A phenylalanine sits partway along a strand near the start of this target, a receptor binding protein, close in sequence to a tryptophan and a leucine. The binder began as a 94-residue miniprotein with helices and strands of its own.

Target sequence: MRKNGWAFLELSWKSSASGSWESGNIGTIPVGYRPARNLRFQPIVQNAINHKWVKVDADGTLSYSNAGGAQDNSAFALYASWPLP

Starting binder: SNLSALLSEEEMVAAEREAFRKAGVDVSKFELQASITEDEQGGEGIIPLVAVEFDIVPLGDVSDKELERAAEAAAEFAENSPLLRRLRERFAAQ

Folding the sequences together gives this model.
Amino acid sequence: MRKNGWAFLELSWKSSASGSWESGNIGTIPVGYRPARNLRFQPIVQNAINHKWVKVDADGTLSYSNAGGAQDNSAFALYASWPLP
Amino acid sequence: SNLSALLSEEEMVAAEREAFRKAGVDVSKFELQASITEDEQGGEGIIPLVAVEFDIVPLGDVSDKELERAAEAAAEFAENSPLLRRLRERFAAQ
């Protein structure tokens, strides 16, 4: 049996980290849904001057990071997809 | 989730069959399966996660060359299919 596929993530999250360059954990992506390499996505952030990333790592870690500049604990949303190895 | 409302396993198998035919793969020698699975993330929240997977299963003895050809066609379909591209774009637009 040979498998090919895509994973799709629908995320809505509220930041608990409010400072520049701070990060937070969101959860763990199950085996079988993980990407082949660490990925970075840009979410839609409710406070538009907050720039954040969502990180989807090959080891299953799902987390976010604040960028520099003005930050608060703004909510954010992401629709992401990636190929399955 | 919204993705499961947009997808049909039957339509995905039909698209893969057509991709196989265009690649010269004898579709009668393989069972083509598509699955849509939904899961929830581990941790302190419920975060919807959907996987779309395509499986090929030989229905009898096939040559190594035939199996390799089918595997290549399946990988090409999964990576480059206009159907999957349209689904990814519609998902991102929500």
């Amino acid at each position: 049996m040979r498998k090919n596929g895509w994973a799709f993530l629908e995320l809505s999250w509220k930041s608990s980290a409010s400072g520049s360059w701070e990060s937070g954990n969101i959860g763990t992506i199950p085996v079988g849904y993980r990407p082949a390499r660490n990925l970075r996505f840009q979410p839609i952030v409710q406070n538009a001057i907050n720039h954040k990333w969502v990180k989807v790592d090959a080891d299953g870690t799902l987390s976010y990071s604040n960028a520099g500049g003005a930050q608060d604990n703004s909510a954010f949303a992401l629709y992401a997809s990636w190929p399955l190895p | 989730s919204n993705l499961s409302a947009l997808l049909s396993e039957e339509e995905m198998v039909a698209a893969e069959r057509e991709a196989f035919r265009k690649a010269g793969v004898d579709v009668s020698k393989f069972e083509l399966q598509a699955s849509i699975t939904e899961d929830e993330q581990g941790g302190e929240g419920i975060i919807p996660l959907v996987a779309v997977e395509f499986d090929i299963v030989p229905l009898g003895d096939v040559s190594d060359k035939e199996l390799e050809r089918a595997a290549e066609a399946a990988a090409e379909f999964a990576e480059n299919s206009p159907l999957l591209r349209r689904l990814r774009e519609r998902f991102a637009a929500q």

Every structure and every shift in binding described here was computed, and none was checked by experiment. Each step made substitutions in the template, meaning the best binder up to that point.

The first step made G42Q in a binder loop and L49M in its second strand. The starting design had no reliable docked position, so neither old residue had known contacts. Should this pair be adopted, the target is predicted to be held about equally tightly. The pose stayed uncertain, and the template was unchanged.

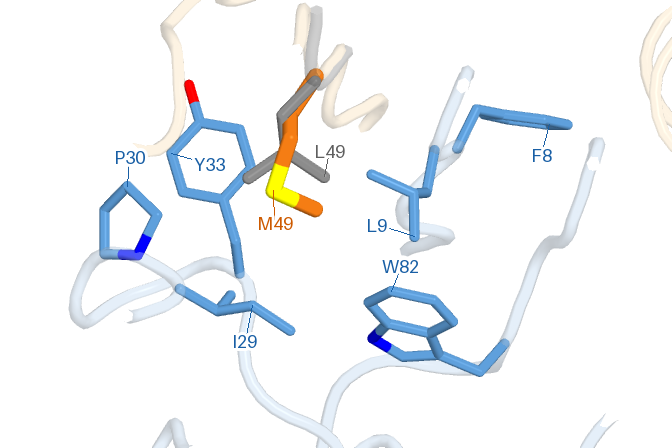
L49M near the target's F8, L9 and Y33, with the old side chain gray, the new one orange and target residues blue. Throughout, dashed lines are the polar contacts of just the one model drawn; the description keeps to bonds found in a majority of the models.

Next came L49W and E53W, both on the second strand and both without established partners. When they were introduced, the modelled complex was essentially no different. Two large aromatics did not settle the pose, and neither was kept.

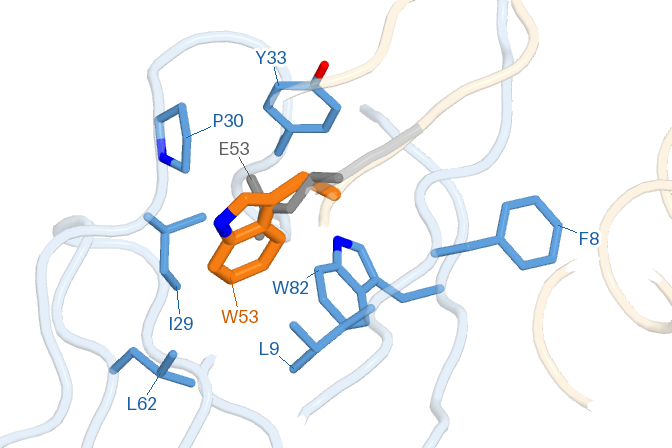
E53W with the target's F8, Y33 and W82, the old binder laid onto the new pose.

F54L shrank a side chain on the same strand, while E79T removed a charge from the second helix, again with no contacts to go by. This variant was a weaker predicted binder than the template. With no trustworthy pose, the reason was unclear.

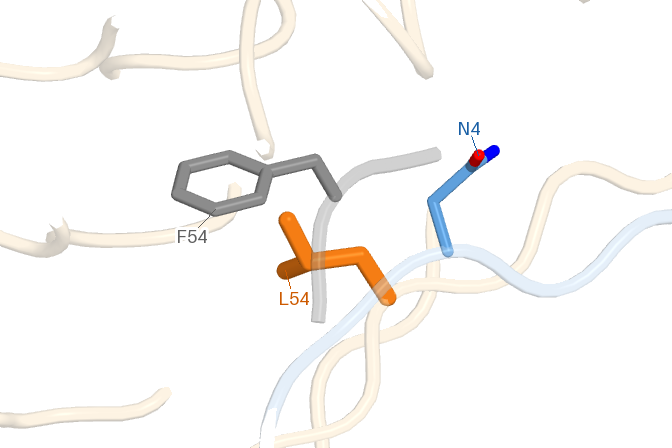
F54L beside the target's N4.

L49Y and V52W put aromatics on the still unplaced strand, and F91V took one from the third helix. Predicted binding trailed that of the template. No dependable contacts emerged to explain why.

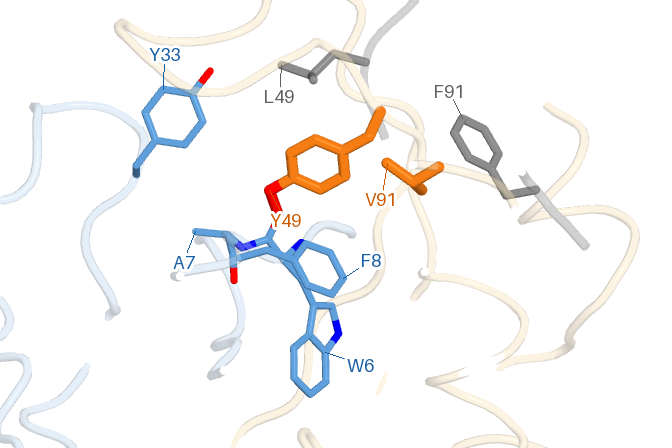
L49Y and F91V with the target's W6, F8 and Y33, the old binder laid onto the new pose.

L3I changed the binder's opening loop and V57E its second strand, where neither old residue had a defined partner. The computed interaction gained strength, and the variant became the template. A credible pose appeared, with I3 against the target's F8 and E57 grazing its M1. Isoleucine may fit the aromatic ring well, though either substitution could have been responsible.

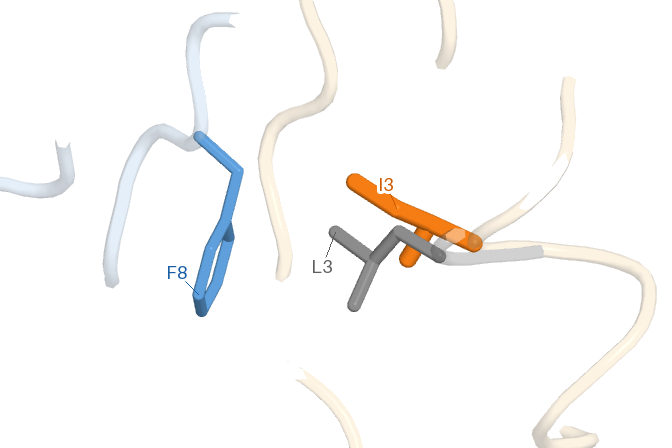
L3I beside the target's F8.

The next step made E38Q and L49Q. On the first strand, E38 only brushed the target's Y33, whereas L49 nestled among its L9, I29, P30, Y33 and W82. The pair seemed to diminish predicted affinity, and the pose became uncertain again. A polar amide in that greasy pocket was the likelier cause.

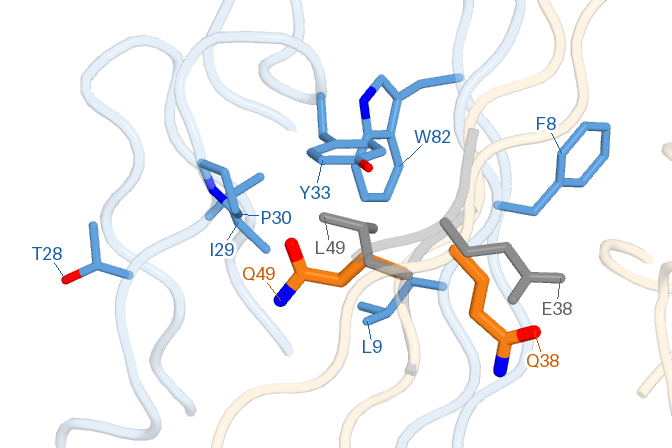
L49Q and E38Q with the target's L9, I29, Y33 and W82.

I47L and E57M followed on the second strand, where I47 lay against the target's L9, L11 and W13, and E57 skimmed its M1. Should both be adopted, the target is expected to be held about as tightly. M57 rested on M1, while L47 packed against the target's E10 and took over the backbone hydrogen bond to it from the binder's P48. The strand apparently shifted without net benefit, and the template stood.

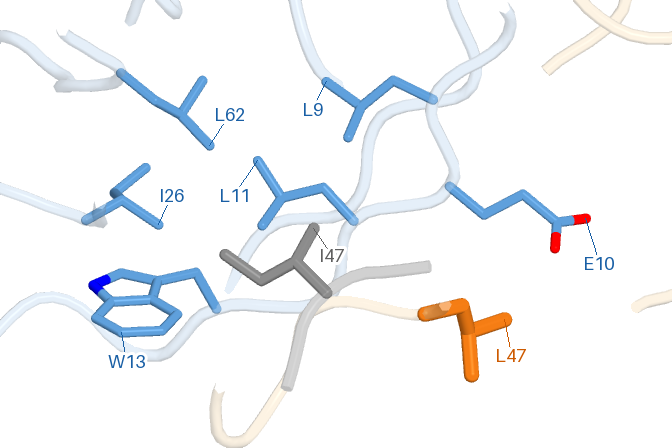
I47L with the target's L9, E10, L11 and W13.

E53F and E57K removed two acids. E53 had formed a salt bridge with the target's K3 and touched its L84, while E57 had only slight contact with its M1. When these were introduced, the predicted complex was weaker and had no reliable pose. Losing the bridge while adding positive charge near the target's basic start may have been the cost.

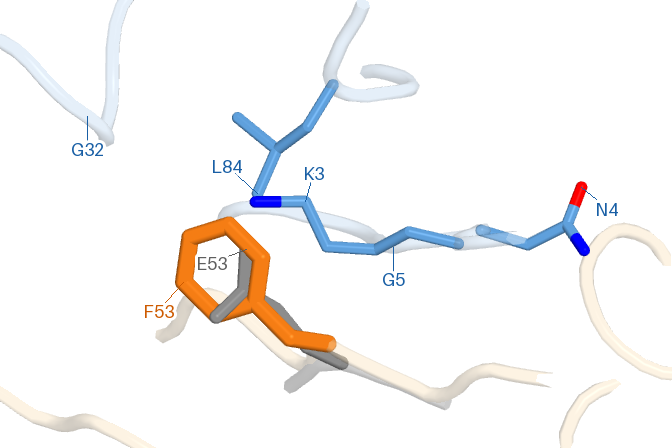
E53F with the target's K3 and L84, the variant laid onto the earlier pose.

D55S trimmed a strand residue lying on the target's M1 and K3, and R86E reversed a third-helix charge with no steady partner. The variant was a far stronger predicted binder and became the template. S55 touched only M1, and E86 still had no lasting contact, so the contacts did not account for the gain.

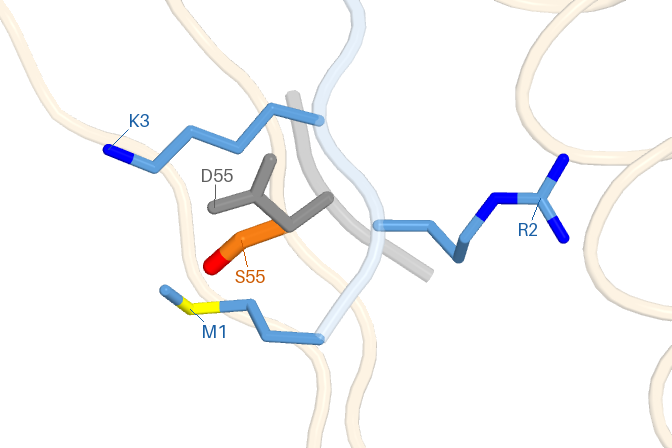
D55S with the target's M1, R2 and K3.

D39E lengthened a first-strand acid resting on the target's Y33, and A75W enlarged a second-helix residue that grazed its N4. Computed binding fell behind that of the template. Both contacts persisted, and the binder's L49 even added one with the target's W82. Tryptophan may have crowded the helix, but the contacts offered no explanation.

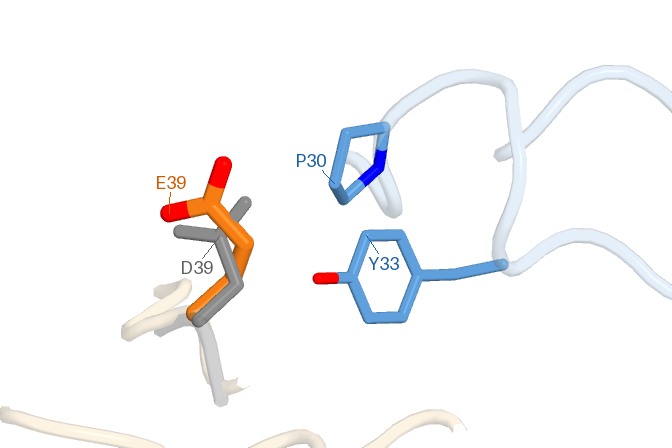
D39E with the target's P30 and Y33.

A74N and E79L both altered the second helix, where A74 lightly touched the target's N4 and E79 its W6. The modelled interaction gained greatly in strength, and both were carried forward. N74 now hydrogen bonded to N4, while L79 remained marginal to W6. The binder's E68 also formed a salt bridge with the target's R2, and its E53 and S55 packed against the target's K3. Pairing two amides plausibly helped seat the helix, although N74 was never tried alone.

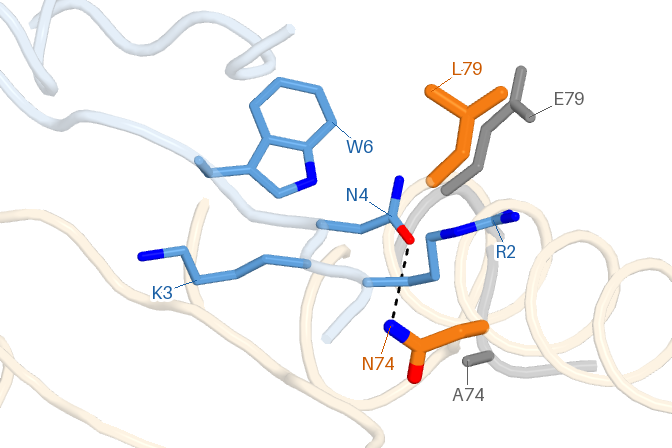
A74N and E79L with the target's R2, N4 and W6.

F54Y and I56M changed strand residues whose backbones bonded to the target's N4 and R2 respectively, with I56 also leaning on R2. They seemed to diminish predicted affinity sharply. Those contacts survived, but the N74 hydrogen bond vanished, and the binder's I3 and V52 left the target's F8. Despite some new packing elsewhere, the altered side chains probably disturbed how the binder's helices sat against its strand.

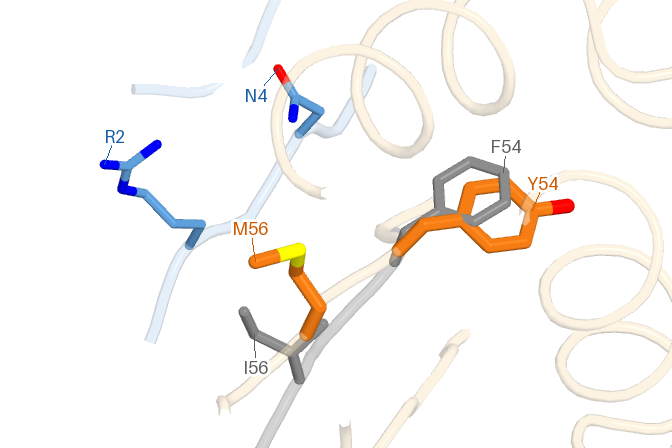
F54Y and I56M with the target's R2 and N4.

E57L, A78T and L87I came together. E57 touched the target's M1 and bonded to its backbone, A78 in the second helix met its N4 and W6, and L87 in the third lay on its F8. Should all three be adopted, the predicted grip would be much the same. L57 kept only the packing, T78 added the target's G5, and I87 drew back from F8. Small gains and losses may have cancelled, and none was kept.

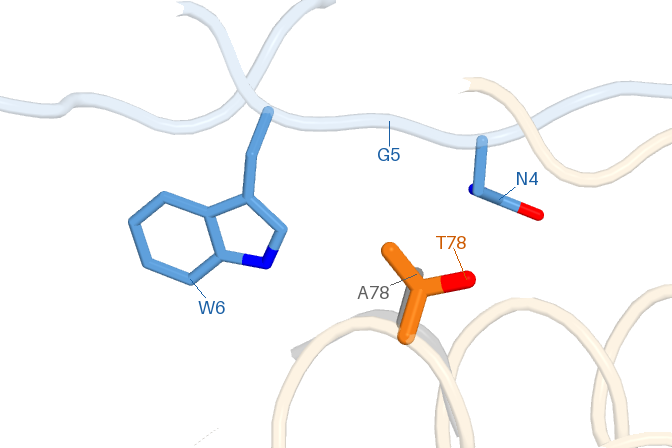
A78T with the target's N4, G5 and W6.

E68K, L79K and R88F then altered the helices. E68 bridged to the target's R2, L79 skimmed its W6, and R88 lay across its W6 and F8. When these were introduced, the computed complex was much weaker. K68 lost the bridge, K79 still grazed W6, and F88 traded W6 for the target's S81. The binder's F91 and Q94 also lost contacts. Removing the acid opposite an arginine was one plausible cause among several.

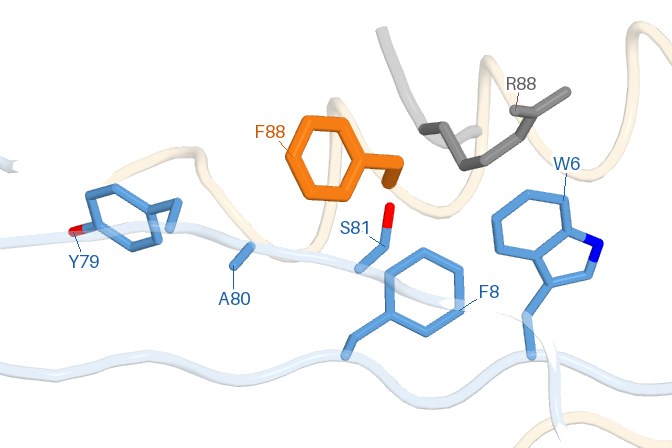
R88F with the target's W6, F8 and S81.

S55F and E68W placed aromatics where serine had touched the target's M1 and K3 and glutamate had paired with its R2. This variant was a much weaker predicted binder than the template. F55 kept both contacts, but W68 found no steady partner, and the binder's E57 came away from M1. Losing the R2 salt bridge again accompanied a large drop, suggesting that it mattered.

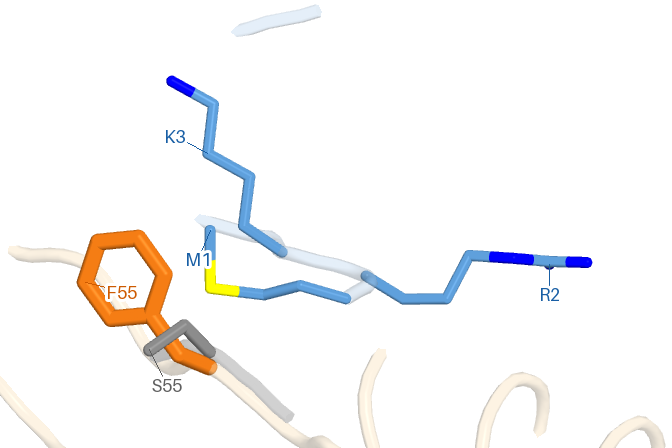
S55F with the target's M1, R2 and K3.

P48K, V50S and S55D all lay on the second strand. P48 and V50 made backbone bonds to the target's E10 and F8, and S55 touched its M1 and K3. Predicted binding surpassed that of the template, and all three were kept. Both bonds remained, and D55 touched only K3. The binder's I46 gained a backbone bond to the target's S12, and its I47 left the target's L11 for I26 and L62. Replacing proline may have let the strands pair further. The return of D55 also hinted that serine had not been essential to the earlier gain.

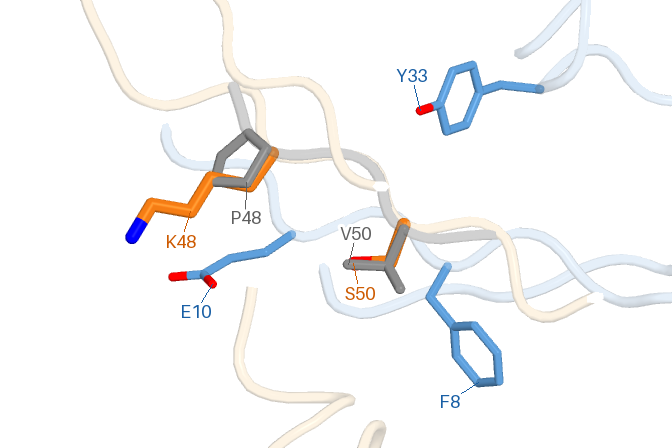
V50S and P48K with the target's F8, E10 and Y33.

I3L, T37R and D39E followed. I3 rested on the target's F8, while T37 hydrogen bonded to its Y33 and D39 packed against that ring. The computed interaction kept the strength of the template, which stayed in place. L3 and E39 retained their contacts, so isoleucine was apparently not required at position 3. R37 kept the Y33 bond and added one to the backbone of the target's G32, perhaps offset by the loss of the binder's E53 salt bridge.

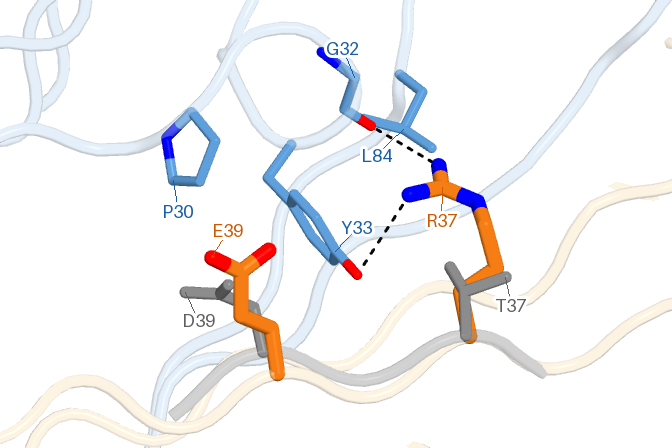
T37R and D39E with the target's G32 and Y33.

I46T changed a strand residue that packed and bonded against the target's S12, and A71R a second-helix residue lying on its R2. The pair seemed to leave predicted affinity intact and was not kept. T46 retained only the backbone bond, R71 scarcely reached R2, and the binder's I56 and D55 lost their contacts with the target's R2 and K3. Why those losses cost so little was unclear.

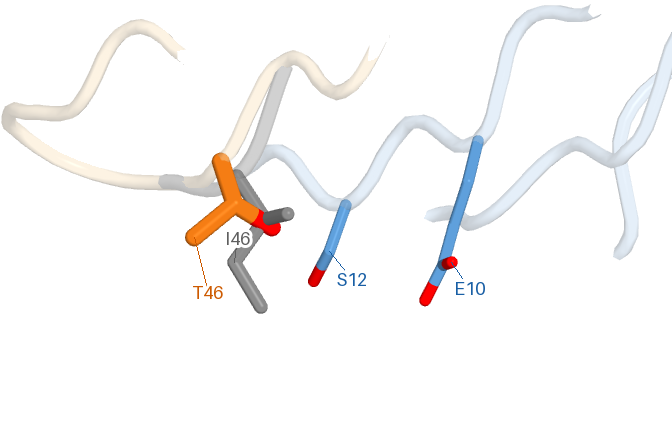
I46T with the target's E10 and S12.

The best design overall carried L3I, P48K, V50S, V57E, A74N, E79L and R86E. It had a confident modelled interface and far stronger predicted binding than the start.

Final binder: SNISALLSEEEMVAAEREAFRKAGVDVSKFELQASITEDEQGGEGIIKLSAVEFDIEPLGDVSDKELERAAEANAEFALNSPLLRELRERFAAQ

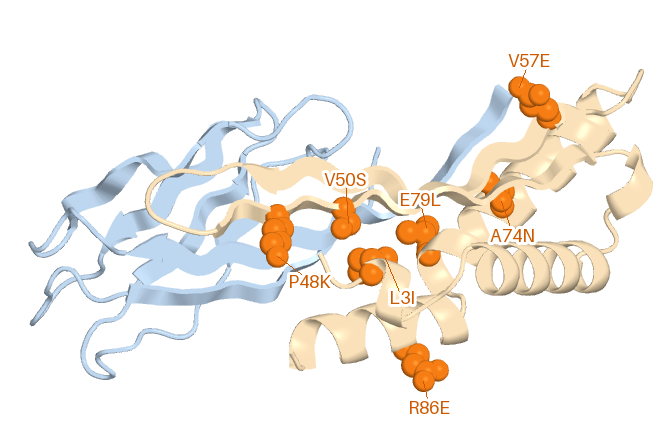
The final complex, with the target pale blue, the binder pale orange and side chains that differ from the start as orange spheres.

For this target, the predictions favor a binder strand that pairs along the exposed backbone, with even positions 46 to 56 bonding to the target's S12 through R2, preferably without proline. They favor hydrophobic side chains at binder positions 47 and 49, the latter filling the pocket by the target's L9, I29, Y33 and W82. The target's F8 is covered by the binder's I3, V52, L87, F91 and the long side chain of R88, and its Y33 takes a hydrogen bond from T37.

Near the target's first residues, the predictions favor acids at binder positions 53 and 68, facing the target's K3 and R2, and an amide at 74 facing its N4. They argue against glutamine at 49, replacing those acids, bulky aromatics at 55 or 75, and disturbing F54 and I56. Because substitutions always came in groups, each of these preferences remains an inference.